# Tuning a minibinder against the ribonuclease VapC

The target is ribonuclease VapC from Actinomycetes: MIVLDASAAVEWLLGRPAAPEVAAHLADPDTIVNAPSTLGVEVASAMRGLVRGGYAGPERGRQAISDLSAADIVLHDPSPLLQRAWQLRDNLSIYDGVYVALAEVLDATLVTGDARIGRAPGITAAVDVVAVR

The starting design is an 89-residue minibinder: NEIRRLNKLLKFIESMLKILIKALSSGNPNTDKIEILLQLLDQYIKKLTKIVDKMNDVPPKIKPKVKRLIKAFKRLKKAYKKLKKRKKK

Co-folded model of the target and the binder:
Amino acid sequence: MIVLDASAAVEWLLGRPAAPEVAAHLADPDTIVNAPSTLGVEVASAMRGLVRGGYAGPERGRQAISDLSAADIVLHDPSPLLQRAWQLRDNLSIYDGVYVALAEVLDATLVTGDARIGRAPGITAAVDVVAVR
Amino acid sequence: NEIRRLNKLLKFIESMLKILIKALSSGNPNTDKIEILLQLLDQYIKKLTKIVDKMNDVPPKIKPKVKRLIKAFKRLKKAYKKLKKRKKK
């Protein structure tokens, strides 16, 4: 199993250099891809930021949200994960802590575009930092 | 397509039950992790039951598998309740 965070999902949806690594996980029929149910909101928020900054057009954002909705990702209620995310709050945002907590509970590797998550103390999940350039 | 999604959900629940068994068998069980696993499994077993109850043409192999998964989950919930009682003493 893997847990896919919003940064890695954005890399995949935009076809950035890390996209093949993320796509390989999604294409593997033996790999279950997991995320908190907030993933879509976080990706949409990231796409909005890119559109407002002039890095993507609005149609690219619309297509990315459609592609994410069609992806075979198991979505989890984040409510049971909040106490563990709270324990990690000194080094991780609550959003990032929820992804880490999900990966810890599922004995899954967290796939992320954010190297800072891989360096956070006190996490017990394996972290796969995809190449971001 | 519907049967493929059902088989994927079954595989996922089986994987979570294996994780729960491993966590319960640890020499120093992590009760926070176990409680999260129980909450998530409860949600997914309810989802599985709803899907199976609504299907007209459930493959004959699926119903015994669902019964076995529900029975295993109930047994593991009982095992955890006993473990939690012992830790309070």

The site on VapC mixes nonpolar side chains (M1, I32, V74, P80, V105 and L106) with H76 and the acidic D72, D77 and D107. Two binder helices lie against it, with K8, F12, M16 and I19 on helix 1, and K33, I36, L37, Q39, Q43 and Y44 on helix 2. Every structure and binding outcome here is computed rather than measured.

## 1. K33->F, L40->N and Y44->H

On binder helix 2, K33 rests against target V105 and forms a salt bridge with D107, while L40 only grazes the target. Binder Y44 lies against target V74 and H76, hydrogen bonding to H76 and the L75 backbone.

This candidate's engagement with the target likely fades sharply, so the starting design stays. No reliable binding arrangement emerges. Losing the salt bridge may contribute, but the three changes cannot be separated.

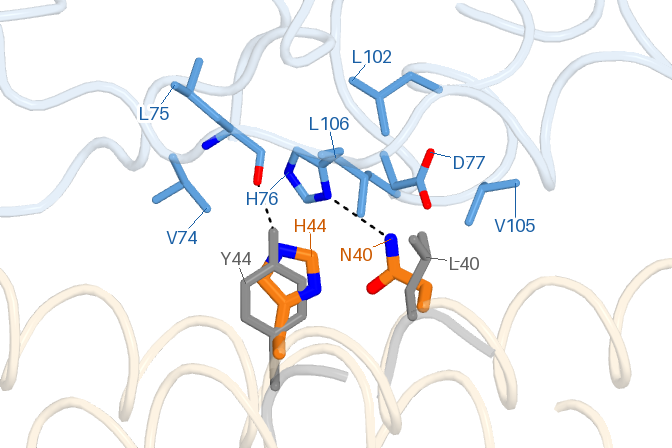
Y44->H and L40->N near target V74, L75, H76 and D77, with old side chains gray, new ones orange and target residues blue. Throughout, dashed lines are the polar contacts of just the one model drawn; some don't hold up in repeat predictions, and the text doesn't count them.

## 2. Q43->E

Binder Q43, on helix 2, hydrogen bonds to target D77. Taken alone, the Q43->E variant may well bind about as tightly as the starting design, and it is not kept.

The glutamate finds no lasting contact, while binder K33 gains a hydrogen bond to the target's E104 backbone. The original bond appears dispensable, or its loss is offset.

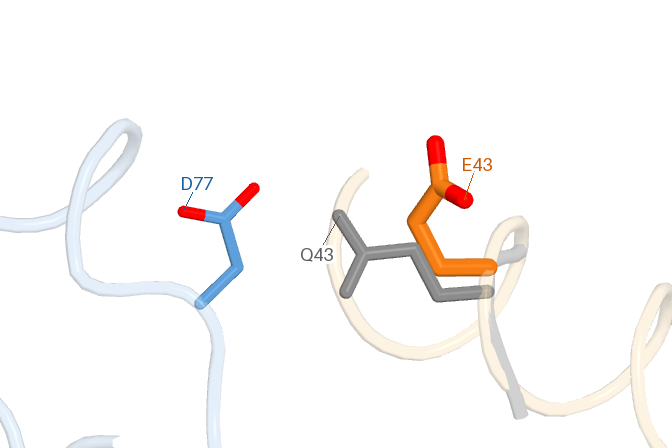
Q43->E beside target D77.

## 3. S15->F

Binder S15, on helix 1, just brushes target M1. The S15->F change seems to do nothing for predicted binding and is set aside.

The ring settles against target M1 and I32, and binder Q43 comes to rest on target D77, but binder K8 loses its packing against target D72. These shifts may cancel out.

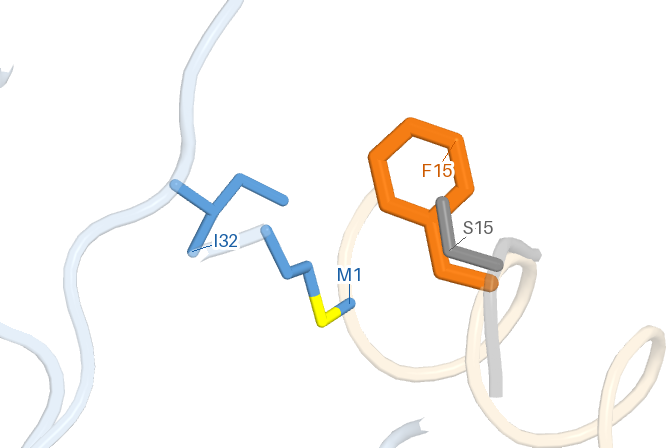
S15->F beside target M1 and I32.

## 4. F12->P, L37->Y and Y44->W

Binder F12, on helix 1, touches target M1, I32, V74 and H76. On helix 2, L37 meets target V105, and Y44 hydrogen bonds to target L75 and H76.

With these changes, the binder is predicted to hold the target far less firmly, and none is kept. The complex is too uncertain to read contacts from. Proline tends to break helices and larger rings could crowd the interface, so any of the three might be responsible.

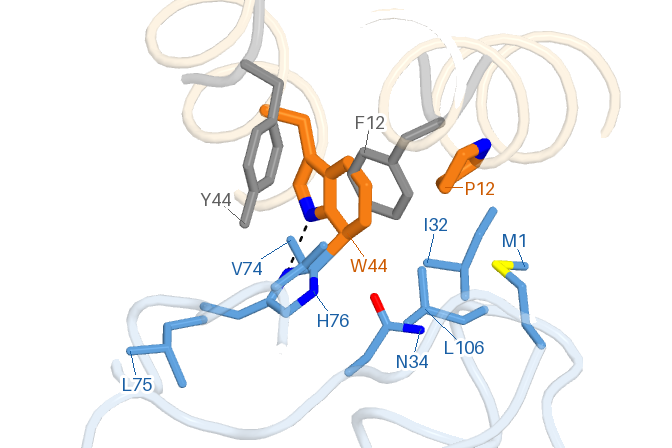
Y44->W and F12->P near target M1, I32, V74, L75 and H76.

## 5. K8->L, K22->E and K33->R

On binder helix 1, K8 forms a salt bridge with target D72, and K22 skims target D107. On helix 2, K33 pairs with that same D107. This candidate's engagement likely remains steady, leaving the starting design in place.

Binder L8 lies against target D72 and V74, and R33 touches target V105 and hydrogen bonds to its backbone. Binder E22 has no stable partner. Both lysine salt bridges disappear, but binder R4 now pairs with target D72, which may help compensate.

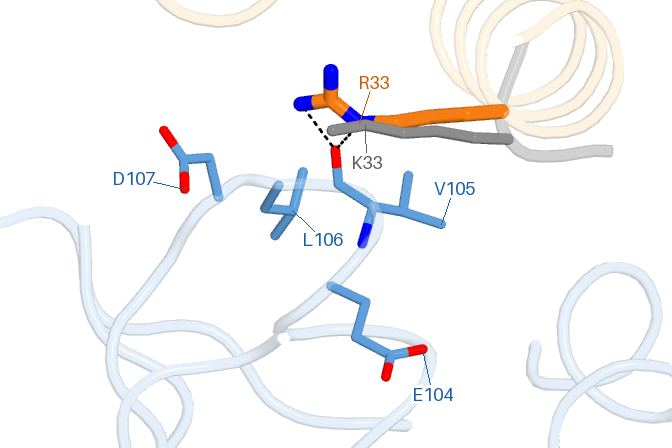
K33->R beside target E104, V105, L106 and D107.

## 6. F12->L

The ring of binder F12 reaches from helix 1 to target M1, I32, V74 and H76. Taken alone, the F12->L variant may well bind far more tightly, and it becomes the best design so far.

Leucine keeps the contacts with target I32 and H76. Elsewhere, binder K8 gains packing against target V74, binder Q43 against target D77, and binder K33 hydrogen bonds to the target's E104 backbone. Gains on both helices suggest that a smaller nonpolar side chain lets the whole binder seat better.

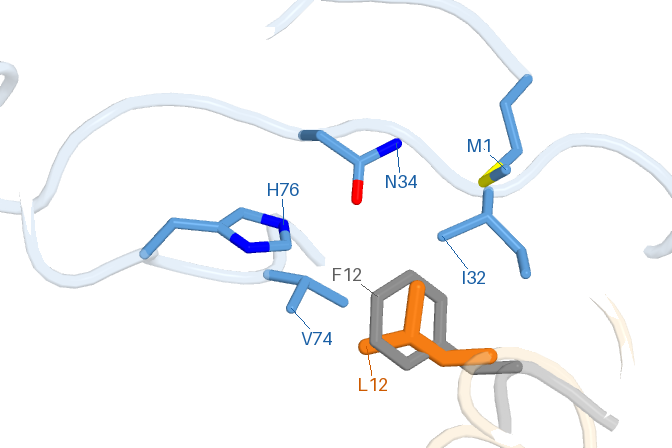
F12->L among target M1, I32, N34, V74 and H76.

## 7. K33->L

Binder K33 now combines packing against target V105, a salt bridge to D107 and a hydrogen bond to the E104 backbone. The K33->L change seems to hurt predicted binding badly, so lysine stays.

Leucine still touches target V105 but can make neither polar interaction. Since nothing else is changed, this is good evidence that the lysine's charged tip matters here.

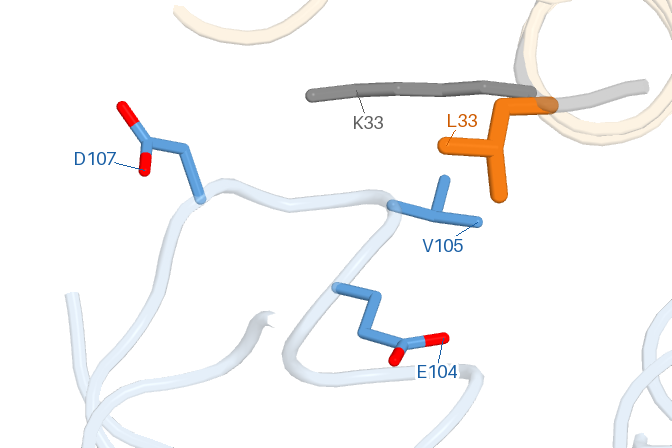
K33->L beside target E104, V105 and D107.

## 8. I36->A

Binder I36, on helix 2, sits against target P80, L81 and V105. With I36->A, the binder is expected to hold the target more firmly, and the change joins F12->L in the best design so far.

Alanine retains only target P80, while binder D32 gains a hydrogen bond to target Q87. Trimming a bulky branched side chain may let this part of the helix approach more comfortably.

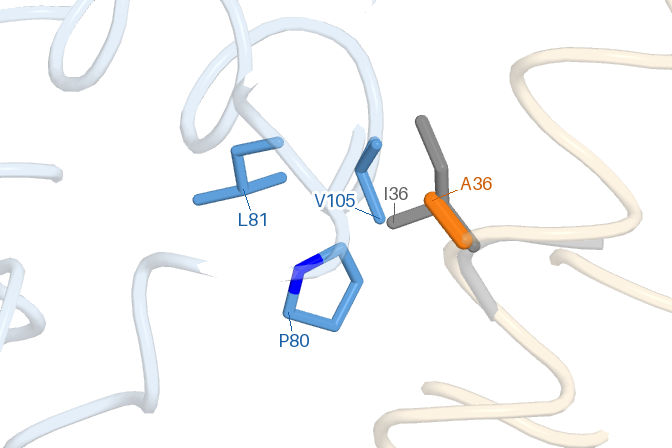
I36->A beside target P80, L81 and V105.

## 9. K11->R, D32->Q and Y44->Q

Binder K11, on helix 1, leans on target I32. On helix 2, binder D32 hydrogen bonds to target Q87, and Y44 covers target V74 and H76 while bonding to H76 and the L75 backbone. This candidate's engagement likely intensifies, and all three changes are carried forward.

Binder R11 adds a hydrogen bond to the target's P29 backbone, and binder Q32 rests against target R84. Binder Q44 gives up target V74 but preserves the tyrosine's hydrogen bonds, suggesting that the ring is optional. No single change can claim the gain.

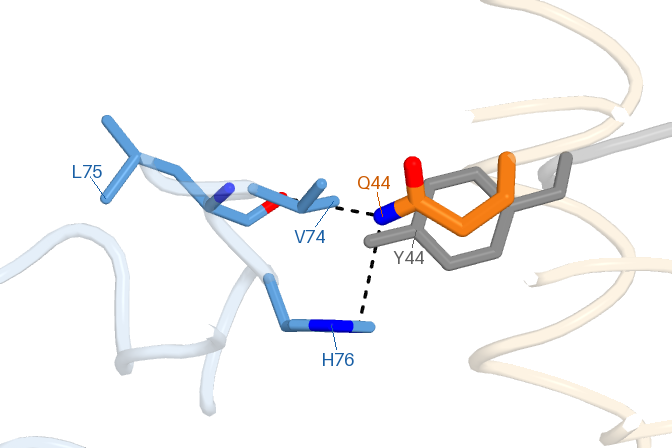
Y44->Q beside target V74, L75 and H76.

## 10. K8->P, R11->M and A36->L

Binder K8 touches target I32 and V74 and pairs with D72. Binder R11 bonds to the target's P29 backbone, and A36 meets target P80. Taken together, these changes may well leave the candidate binding less tightly than the best design so far, and they are dropped.

Proline loses the salt bridge and could distort helix 1. Methionine touches target D30 and I32 without the backbone bond, and leucine brings back bulk against target L81 and V105. Each is a plausible cost.

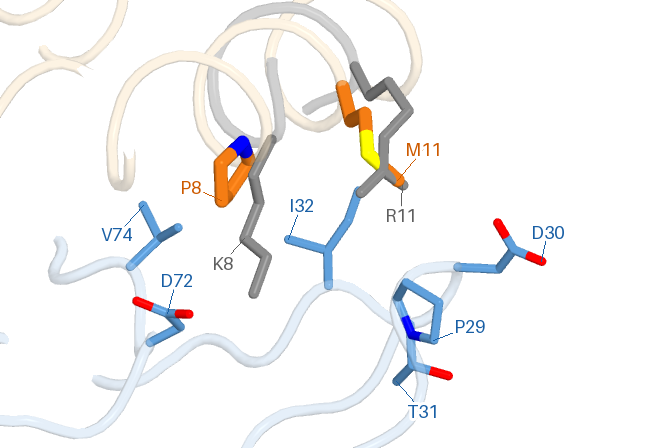
R11->M and K8->P near target P29, D30, I32, D72 and V74.

## 11. Q43->E

In the best design so far, binder Q43 lies against target D77 and hydrogen bonds to its backbone. The Q43->E change seems to make no difference to modelled binding, so glutamine stays.

Glutamate keeps the backbone bond and touches target H76 and D77, though binder L40 slips off target V105. Its similar length may explain why it can stand in for glutamine, even beside an acidic residue.

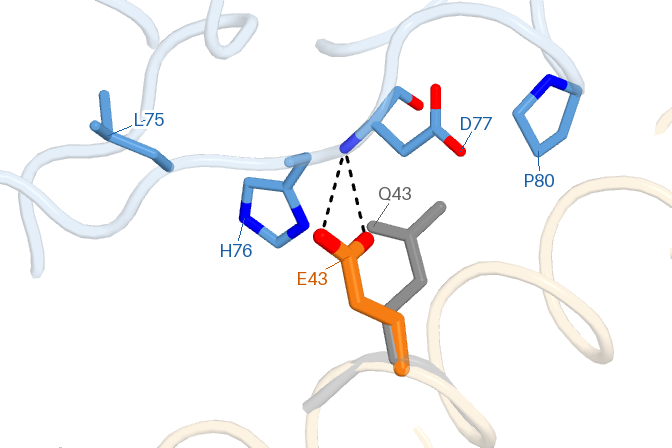
Q43->E near target L75, H76, D77 and P80.

## 12. A36->L, L37->F and Q43->D

Along binder helix 2, A36 touches target P80, L37 touches target V105, and Q43 bonds to the target's D77 backbone. With these changes, the binder is predicted to grip far less firmly, and the candidate is discarded.

Binder L36 and F37 both press on target V105, while binder D43 loses the backbone bond and puts negative charge close to target D77. On helix 1, binder I19 loses target L106 and D107. Crowding, repulsion or both could be at work.

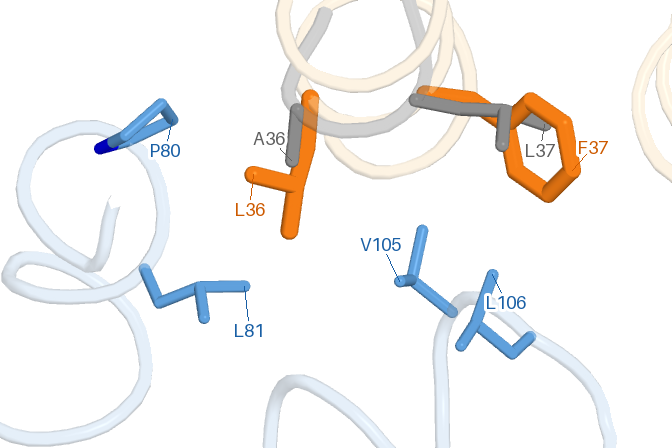
A36->L and L37->F near target P80, L81, V105 and L106.

## 13. I13->V

Binder I13, on helix 1, makes no lasting contact with VapC. The I13->V variant's engagement likely stays level, and it is not adopted. Valine makes no lasting contact either, so this small trim probably leaves the interface undisturbed.

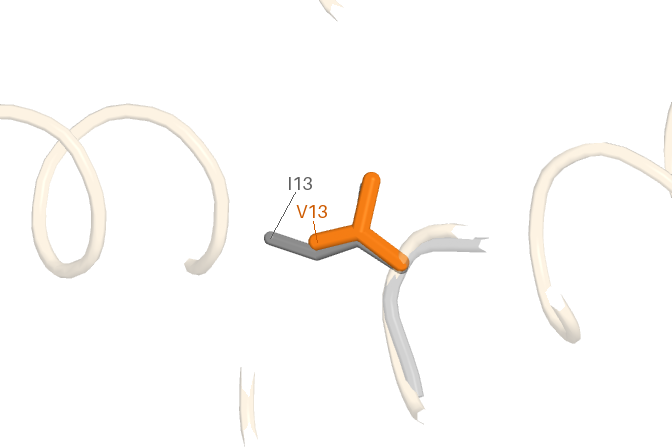
I13->V, with no target residue close enough to be drawn.

## 14. L12->I, Q32->K and L37->N

Binder L12 now nestles against target M1, I32 and V74. On helix 2, binder Q32 meets target R84, and L37 meets target V105. This variant may well bind far less tightly than the best design so far, which stands.

Isoleucine loses target V74, and lysine leaves target R84, perhaps repelled by its positive charge. Asparagine still touches target V105, but sets a polar group against a nonpolar one. How the loss divides among them is unknown.

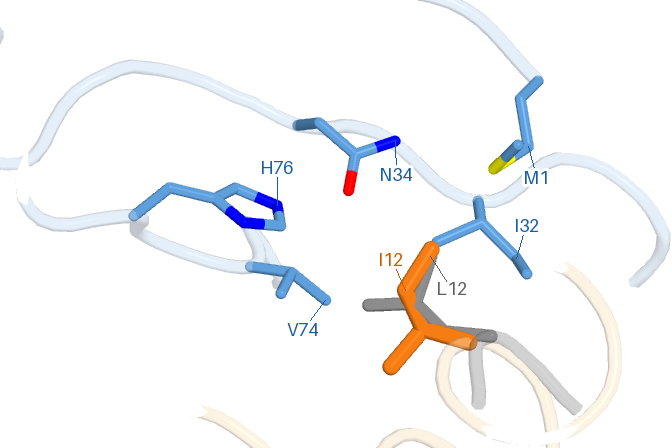
L12->I among target M1, I32, N34, V74 and H76.

## 15. Q32->V

Binder Q32, on helix 2, lies alongside target R84. The Q32->V change seems neutral for predicted binding and is not kept. Valine touches the same arginine, which suggests that this contact does not need an amide.

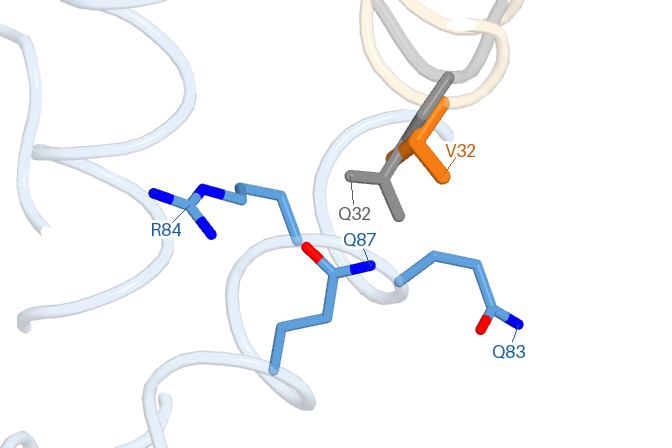
Q32->V near target Q83, R84 and Q87.

## 16. R5->N

Binder R5, on helix 1, has only a glancing contact with target D72. With R5->N, the binder is expected to hold on about as firmly, and arginine stays. Asparagine's contact is just as faint, so this position probably contributes little.

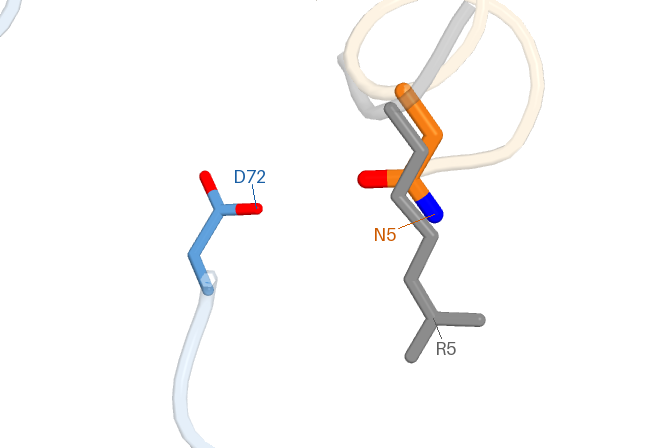
R5->N near target D72.

## What VapC wants from a binder

The best design overall is candidate 9, which carries K11->R, F12->L, D32->Q, I36->A and Y44->Q. Its interface is modelled with confidence, and it is predicted to bind far better than the starting design.

Its sequence is: NEIRRLNKLLRLIESMLKILIKALSSGNPNTQKIEALLQLLDQQIKKLTKIVDKMNDVPPKIKPKVKRLIKAFKRLKKAYKKLKKRKKK

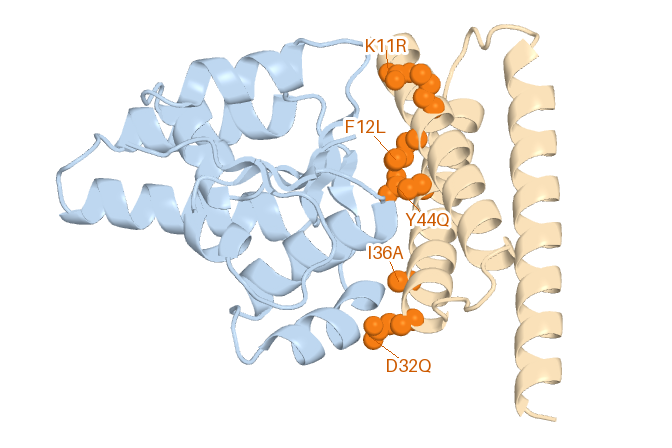
The final complex, with the target pale blue, the binder pale orange and side chains that differ from the start as orange spheres.

The predictions favor modest side chains against the target's nonpolar patches. The clearest gains come from leucine in place of phenylalanine at binder position 12, facing target M1, I32 and V74, and alanine at position 36, facing target P80. Binder M16, I19, L37 and L40 complete the packing around target V105 and L106, though none is tested alone.

They also favor well-placed polar groups. Binder position 33 does best with a positive, hydrogen-bonding side chain near target E104 and D107: lysine serves, and arginine is tolerated in one combination. Glutamine at binder position 44 bonds to target L75 and H76, and arginine at 11 reaches the target's P29 backbone, although these two arrive together with a third change. Binder K8 pairs with target D72, and position 43 accepts glutamine or glutamate beside target D77. The single changes at binder positions 5, 13, 15 and 32 make little predicted difference.

The clearest thing to avoid is trading binder K33 for a nonpolar residue. With less certainty, because the changes come in groups, the predictions also disfavor proline in helix 1, renewed bulk at position 36, aromatic or polar replacements for L37, and aspartate at position 43.